A nanobody against an anti-anti-sigma factor from Actinophytocola algeriensis

The surface that the nanobody covered on this anti-anti-sigma factor was largely helical, a patch of leucines and valines bordered by polar and charged side chains. All structures and outcomes here came from computational prediction rather than measurement, and real binding may differ.

Target sequence: MGEVDLTTAPLLSAQLELAEAVVVPPAPVILDLTRVTFFESAGVNVLLDHHGRCTELGTRLQVVGSRSVTRVLALVGVDKVIQVVSSQPGPPSESPSLA

Starting nanobody: QVQLQESGGGLVQAGGSLRLSCTASGRTFIIVRMGWFRQAPGKEREFVATVRWDGGSTDYADSVKGRFTISRDNAKNTVYLQMNSLKPEDTAVYYCAALVEILGRPGGYYLYWGQGTQVTVSS

Predicted structure:
Amino acid sequence: MGEVDLTTAPLLSAQLELAEAVVVPPAPVILDLTRVTFFESAGVNVLLDHHGRCTELGTRLQVVGSRSVTRVLALVGVDKVIQVVSSQPGPPSESPSLA
Amino acid sequence: QVQLQESGGGLVQAGGSLRLSCTASGRTFIIVRMGWFRQAPGKEREFVATVRWDGGSTDYADSVKGRFTISRDNAKNTVYLQMNSLKPEDTAVYYCAALVEILGRPGGYYLYWGQGTQVTVSS
């Protein structure tokens, strides 16, 4: 699954609901979006809604995103509301197999 | 709960100008940021310009810097995009976006999109 759009956003929401049901605040709900290549407005609003739900639970939502997801969230200003961590080649621990 | 209404699109010759408007309306909300994105046929939606509602700081895509100016009218909940020196590559559907805080819900934010307005630049 490389896209979060109107048809896939309910699956994302369902996964967040399950995580929220078992979280022990103040531990965060962590969402791994590192395999997502396209992230449309429906997906952004799922994240914002669940930020509100996590806040009500006494916890926080943390998103780990691909470069493309992280860029979209920053351009719309969501990274100032939700903690967003970019997936990146780690400093010295990620070496390309050829380069 | 919040609706965005765009206007000002149309057909224009290269070198020409257009001014887009987008007004946010609805119940009890605070605008955090508004902006413009665009989508040409067969391409992903791309960022054009944004303005923070608090303080008015702006940012632009490199492809439009110096030609486009974003501005806001806080009293009217309206953002504008002045597009000058238009080129055929500016042809796209332009979408207004607004990040808002919904009052009465802690942590309640939502990103709204307009329906889009077509801008066509002929050579």

Residues are numbered sequentially along each chain, not by an antibody scheme. At the start, the binder's CDR3 lay across target V44, N45, L48, H51 and V81, while framework residues and CDR1 covered target L75, V76 and G77. Every change was made in the binder, and each mutant was compared with the working design, the best one up to that point.

1. R33S, D54S and Y110G together gave a predicted loss. Binder R33 in CDR1 had rested against target V76 and G77, and Y110 in CDR3 against target N45, while D54 in CDR2 had no regular partner. The mutant could not be placed reliably, perhaps because serine and glycine offered too little surface.

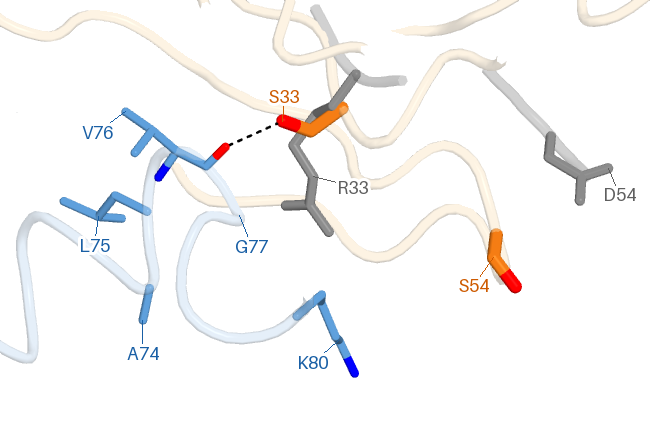
R33S and D54S near target L75, V76, G77 and K80, with old side chains in gray, new ones in orange and target residues in blue. In every panel, a dashed line is a polar contact in that particular model; the text counts only contacts that most of the models share.

2. With R33Y, Y110R and L111F, predicted affinity was higher, and this mutant became the working design. Binder Y33 kept contact with target V76 but not G77, and R110 grazed target L48 and D49 in place of N45. In CDR3, F111 covered target V44 and V76 as leucine had, though without the backbone hydrogen bond to N45. Aromatic rings plausibly suited the valines, but no single change could be credited.

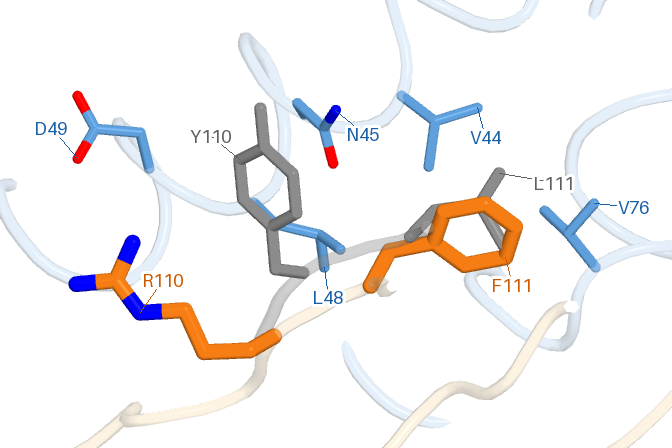
L111F and Y110R beside target V44, N45, L48, D49 and V76.

3. F111A ranked far lower. Alanine removed the ring that had lain over target V44 and V76, and no dependable complex was modelled. This nonpolar patch appeared to need more than a methyl group.

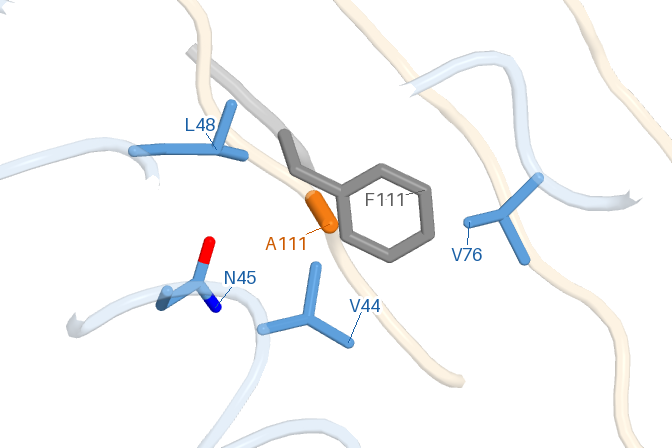
F111A with target V44, N45, L48 and V76.

4. G107K, in CDR3, brought a large predicted gain and was carried forward. The glycine had only brushed target H51, G52 and T55, and the lysine found no lasting partner, so its contacts did not explain the gain. Replacing a flexible glycine may have altered the shape of the loop.

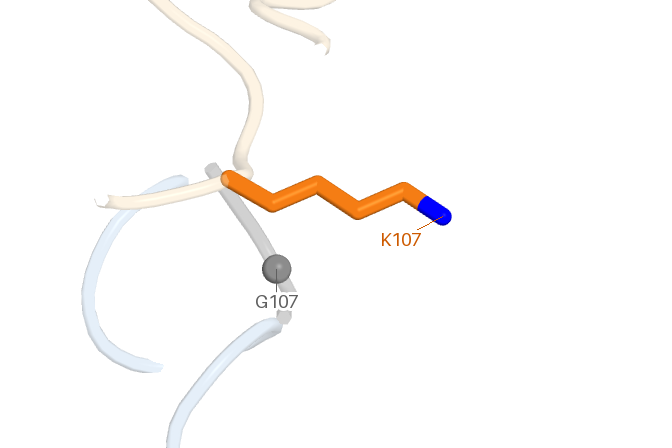
G107K, with the old binder overlaid on the new pose and no target residue near enough to draw.

5. Combining R52K, Y109R and R110H caused a large predicted loss. In the working design, binder R52 in CDR2 formed a salt bridge with target D79 and leaned on the similarly charged K80. Binder Y109 in CDR3 covered target L48, H51 and V81, and R110 now touched target N45 and paired with D49. The mutant had no reliable placement, possibly because it disturbed these ion pairs and brought a charge to a mostly nonpolar site.

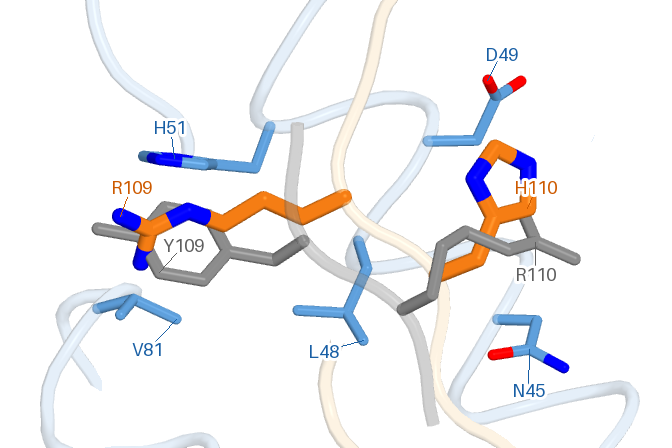
Y109R and R110H near target N45, L48, D49, H51 and V81.

6. The mutant with R52E, D59P and Y109F ranked far lower. Binder E52 lost hold of target D79 and K80, as might be expected of an acid facing an aspartate. Proline at CDR2 position 59 still touched target L75 but gave up the salt bridge to R71, and F109 kept target L48 and V81 but not H51. The nanobody shifted, its T50 gaining a hydrogen bond to the target L75 backbone while its F111 and W113 lost contact and a hydrogen bond, respectively, with target S41.

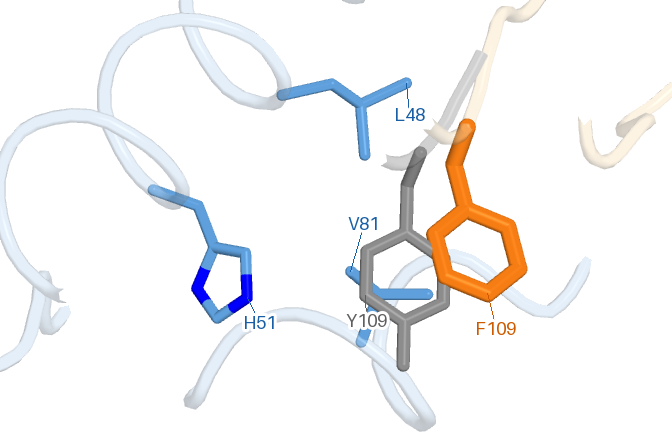
Y109F against target L48, H51 and V81.

7. Predicted affinity was far lower with Y33N, R52K and L99I. Binder Y33 had spanned target L75, V76 and G77, but in the displaced complex neither N33 nor K52 held any partner. Lysine thus kept the charge of arginine without its bridge to target D79. In CDR3, I99 met target L48 and G77 as leucine had, suggesting that the trouble lay elsewhere.

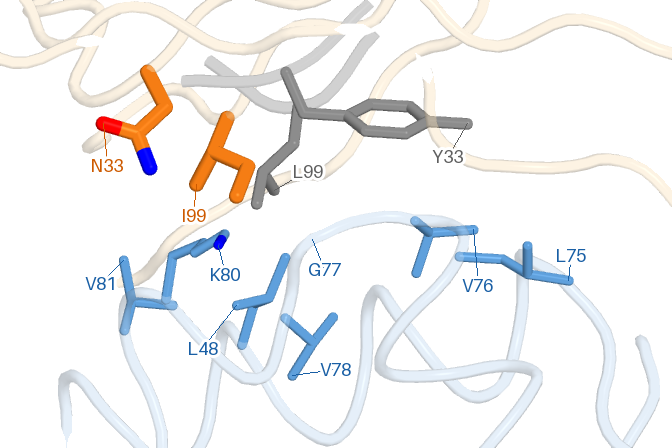
L99I and Y33N with target L48, L75, V76, G77 and V78.

8. Y33N alone gave a predicted loss. The smaller asparagine reached target V76 and G77 but no longer L75. Binder T50 gained a hydrogen bond to the L75 backbone, which apparently did not make up for the ring in this setting.

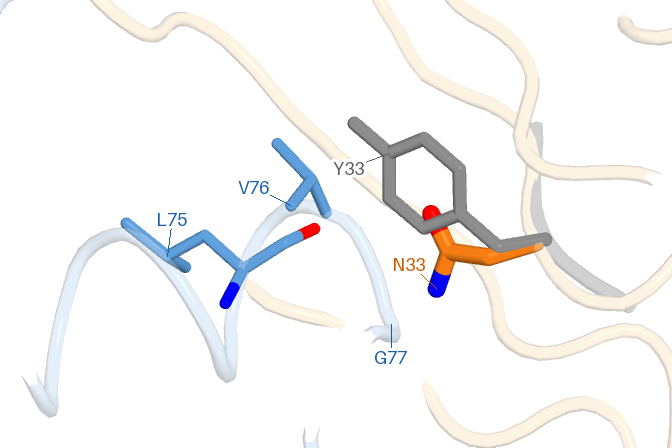
Y33N beside target L75, V76 and G77.

9. D54S alone ranked far lower. Neither side chain made a consistent contact with the target, although binder W113, in the framework, lost its hydrogen bond to target S41. The contacts left the size of the loss unexplained.

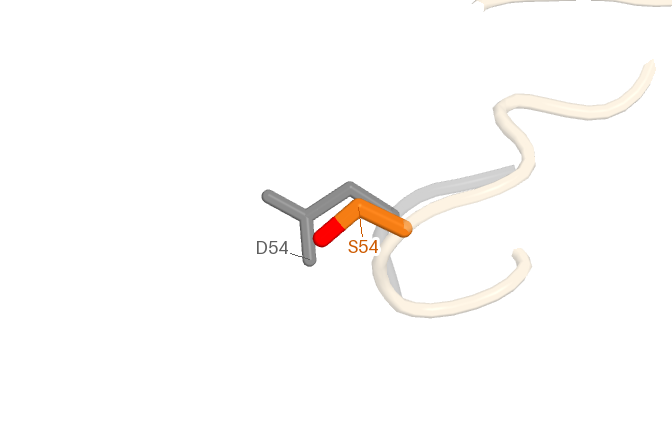
D54S, with the old binder overlaid on the new pose and no target residue within drawing range.

10. D54E also produced a large predicted loss, despite keeping the negative charge. Glutamate found no partner either, but the nanobody settled differently and its L99 parted from target L48. Position 54 seemed to act indirectly, perhaps through the conformation of CDR2.

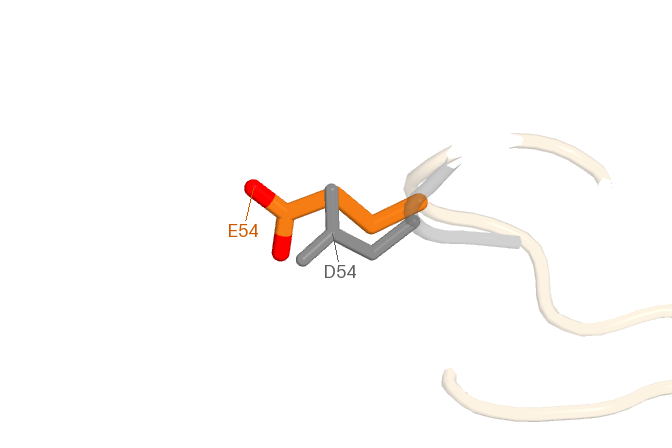
D54E, with the old binder overlaid on the new pose and no target residue close by.

11. For Y33E, L99V and R110Y, predicted affinity was far lower, and the model found no convincing arrangement. The changes put an acid where tyrosine had met target L75 to G77, shortened the side chain facing target L48, and removed the positive partner of target D49. Any of these could have contributed.

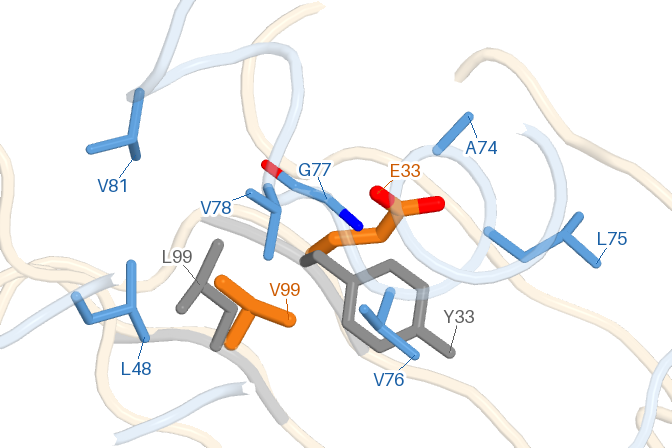
Y33E and L99V near target L48, L75, V76 and G77, with the mutant overlaid on the earlier design's pose.

12. Y33F, R52K and F111P led to a large predicted loss, with the placement left uncertain. Binder F111 had been touching target S41, V44, V76 and L98, and its backbone was hydrogen-bonded to target N45. Proline lacks both the aromatic ring and a backbone NH, making it a likely culprit, though the accompanying changes prevented a firm assignment.

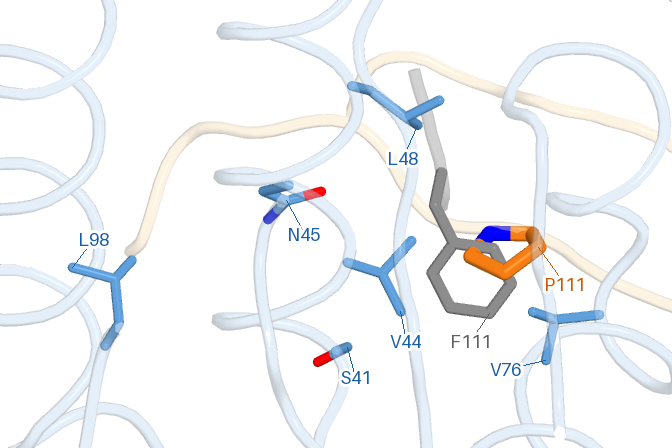
F111P among target S41, V44, N45, V76 and L98.

13. R52I ranked lower. Isoleucine kept the contact with target K80 and removed a positive charge from its vicinity, but could not pair with target D79. Binder F37 also left target V76, and binder D59 lost its bridge to target R71. Arginine's attraction to D79 appeared to outweigh any repulsion from K80.

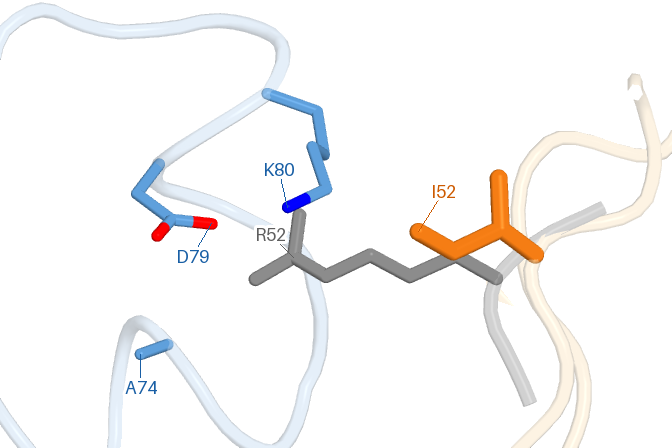
R52I near target A74, D79 and K80.

14. With L99Y, predicted affinity was far lower, and no trustworthy complex emerged. Leucine had fitted against target L48 and G77, a space that was probably too tight for a phenol ring.

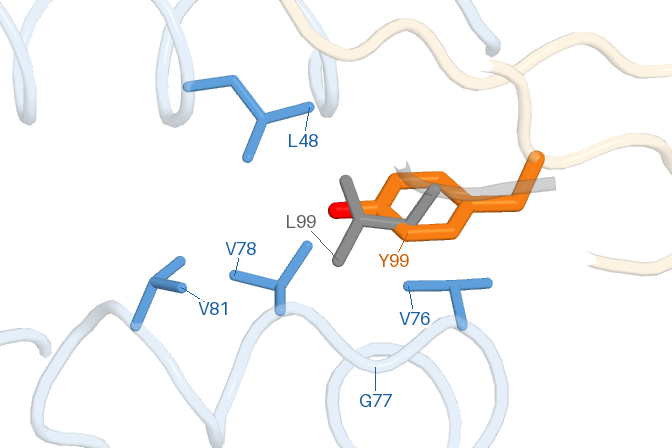
L99Y with target L48, V76, G77, V78 and V81.

15. Y33N, D54S and K107G together gave a predicted gain, and this mutant became the working design. Binder N33 touched target V76 and G77 and now hydrogen-bonded to the L75 backbone, as did binder T50. Binder L99 extended its contact to target V78, G107 lightly met target L48 and G52, and S54 remained without a partner. Y33N and D54S had each ranked lower alone, and K107G undid an earlier gain, so the effects were not additive. A closer fit along target L75 to V78 may have depended on the combination.

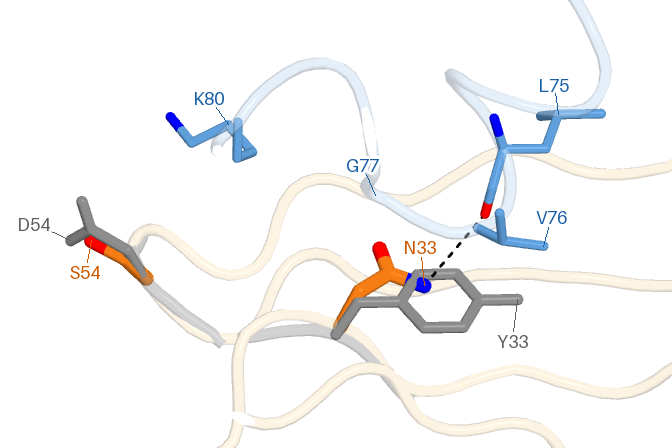
Y33N and D54S near target L75, V76, G77 and K80.

16. The set L99G, Y109F and F111L ranked far lower and could not be positioned with any certainty. Glycine removed the side chain lying against target L48, G77 and V78, while the other changes trimmed the groups covering target H51 and V76. The combined loss of packing was a plausible cause.

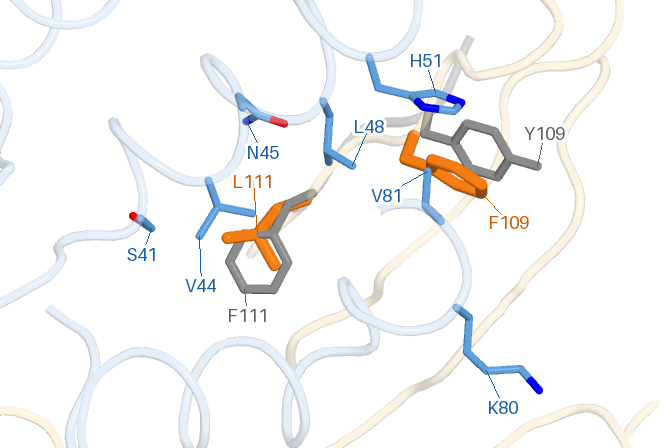
F111L and Y109F near target V44, N45, L48, H51 and V81, with the mutant overlaid on the earlier design's pose.

17. F111L alone lowered predicted affinity. Leucine kept target V44 and the backbone hydrogen bond to N45 but no longer reached S41, V76 or L98. Binder V32 also lost target K80, and binder L99 lost target V78. The broader phenylalanine seemed to fill this site better.

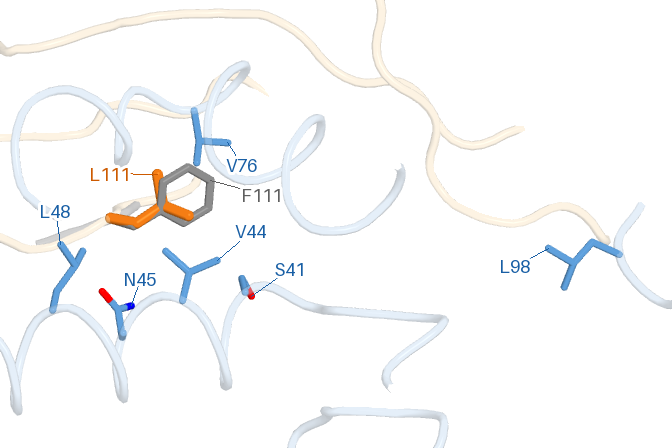
F111L among target S41, V44, N45, V76 and L98.

18. N33V, D59S and Y109S resulted in a predicted loss. Binder V33 touched only target V76, its side chain unable to hydrogen-bond to the L75 backbone. Binder S59 let go of target R71 and L75, and S109 kept target L48 and V81 but lost H51. The nanobody moved, bringing its R45 and W113 against target F38 and W113 into a hydrogen bond with the target F39 backbone. These gains apparently did not offset the losses, which included binder V32 from target K80 and binder F37 and R45 from target L98.

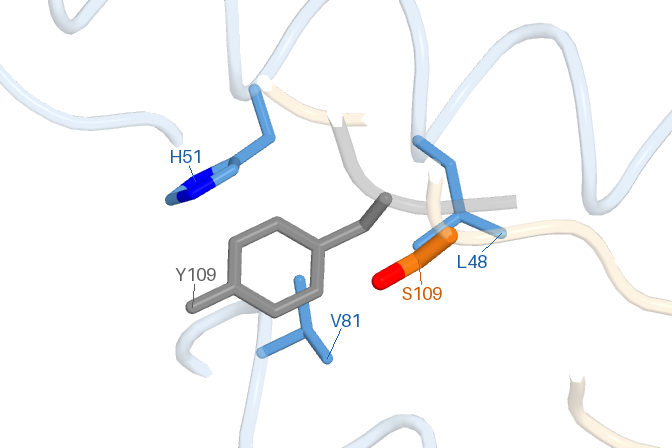
Y109S beside target L48, H51 and V81.

The best design overall was mutant 15, which differed from the start by R33N, D54S, Y110R and L111F. It ranked far higher than the starting nanobody, and its interface was predicted with confidence.

Final nanobody: QVQLQESGGGLVQAGGSLRLSCTASGRTFIIVNMGWFRQAPGKEREFVATVRWSGGSTDYADSVKGRFTISRDNAKNTVYLQMNSLKPEDTAVYYCAALVEILGRPGGYRFYWGQGTQVTVSS

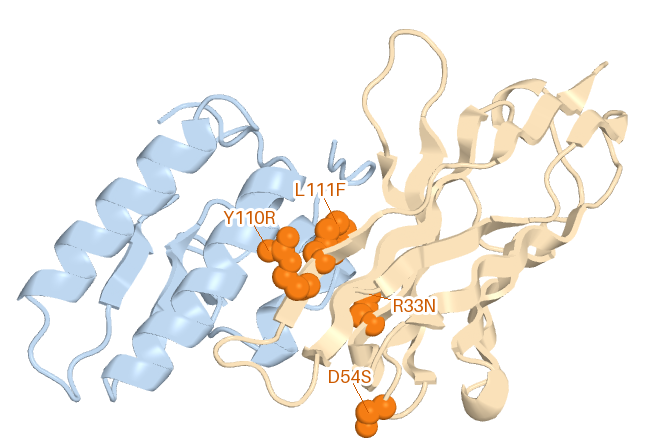
The final complex, with the target in pale blue, the binder in pale orange and side chains that differ from the start as orange spheres.

The predictions favored a nonpolar core over target V44, L48 and L75 to V78, with phenylalanine at binder position 111 and leucine at 99. Tyrosine at 109 covered target L48, H51 and V81, though it was never changed alone. Binder F37, R45, F47 and W113 extended the interface through the framework to target P96 and L98. Around the core, the favored design paired binder R52 with target D79, binder D59 with target R71 and binder R110 with target D49, the first being the best supported. At binder position 33, an asparagine bonded to the target L75 backbone was favored only alongside S54 and G107; with D54 and K107, tyrosine ranked higher. The changes to avoid were a smaller side chain at 111, a bulky ring at 99 and the loss of arginine at 52. Positions 54 and 107 mattered despite little direct contact, and their predicted effects were best judged in combination.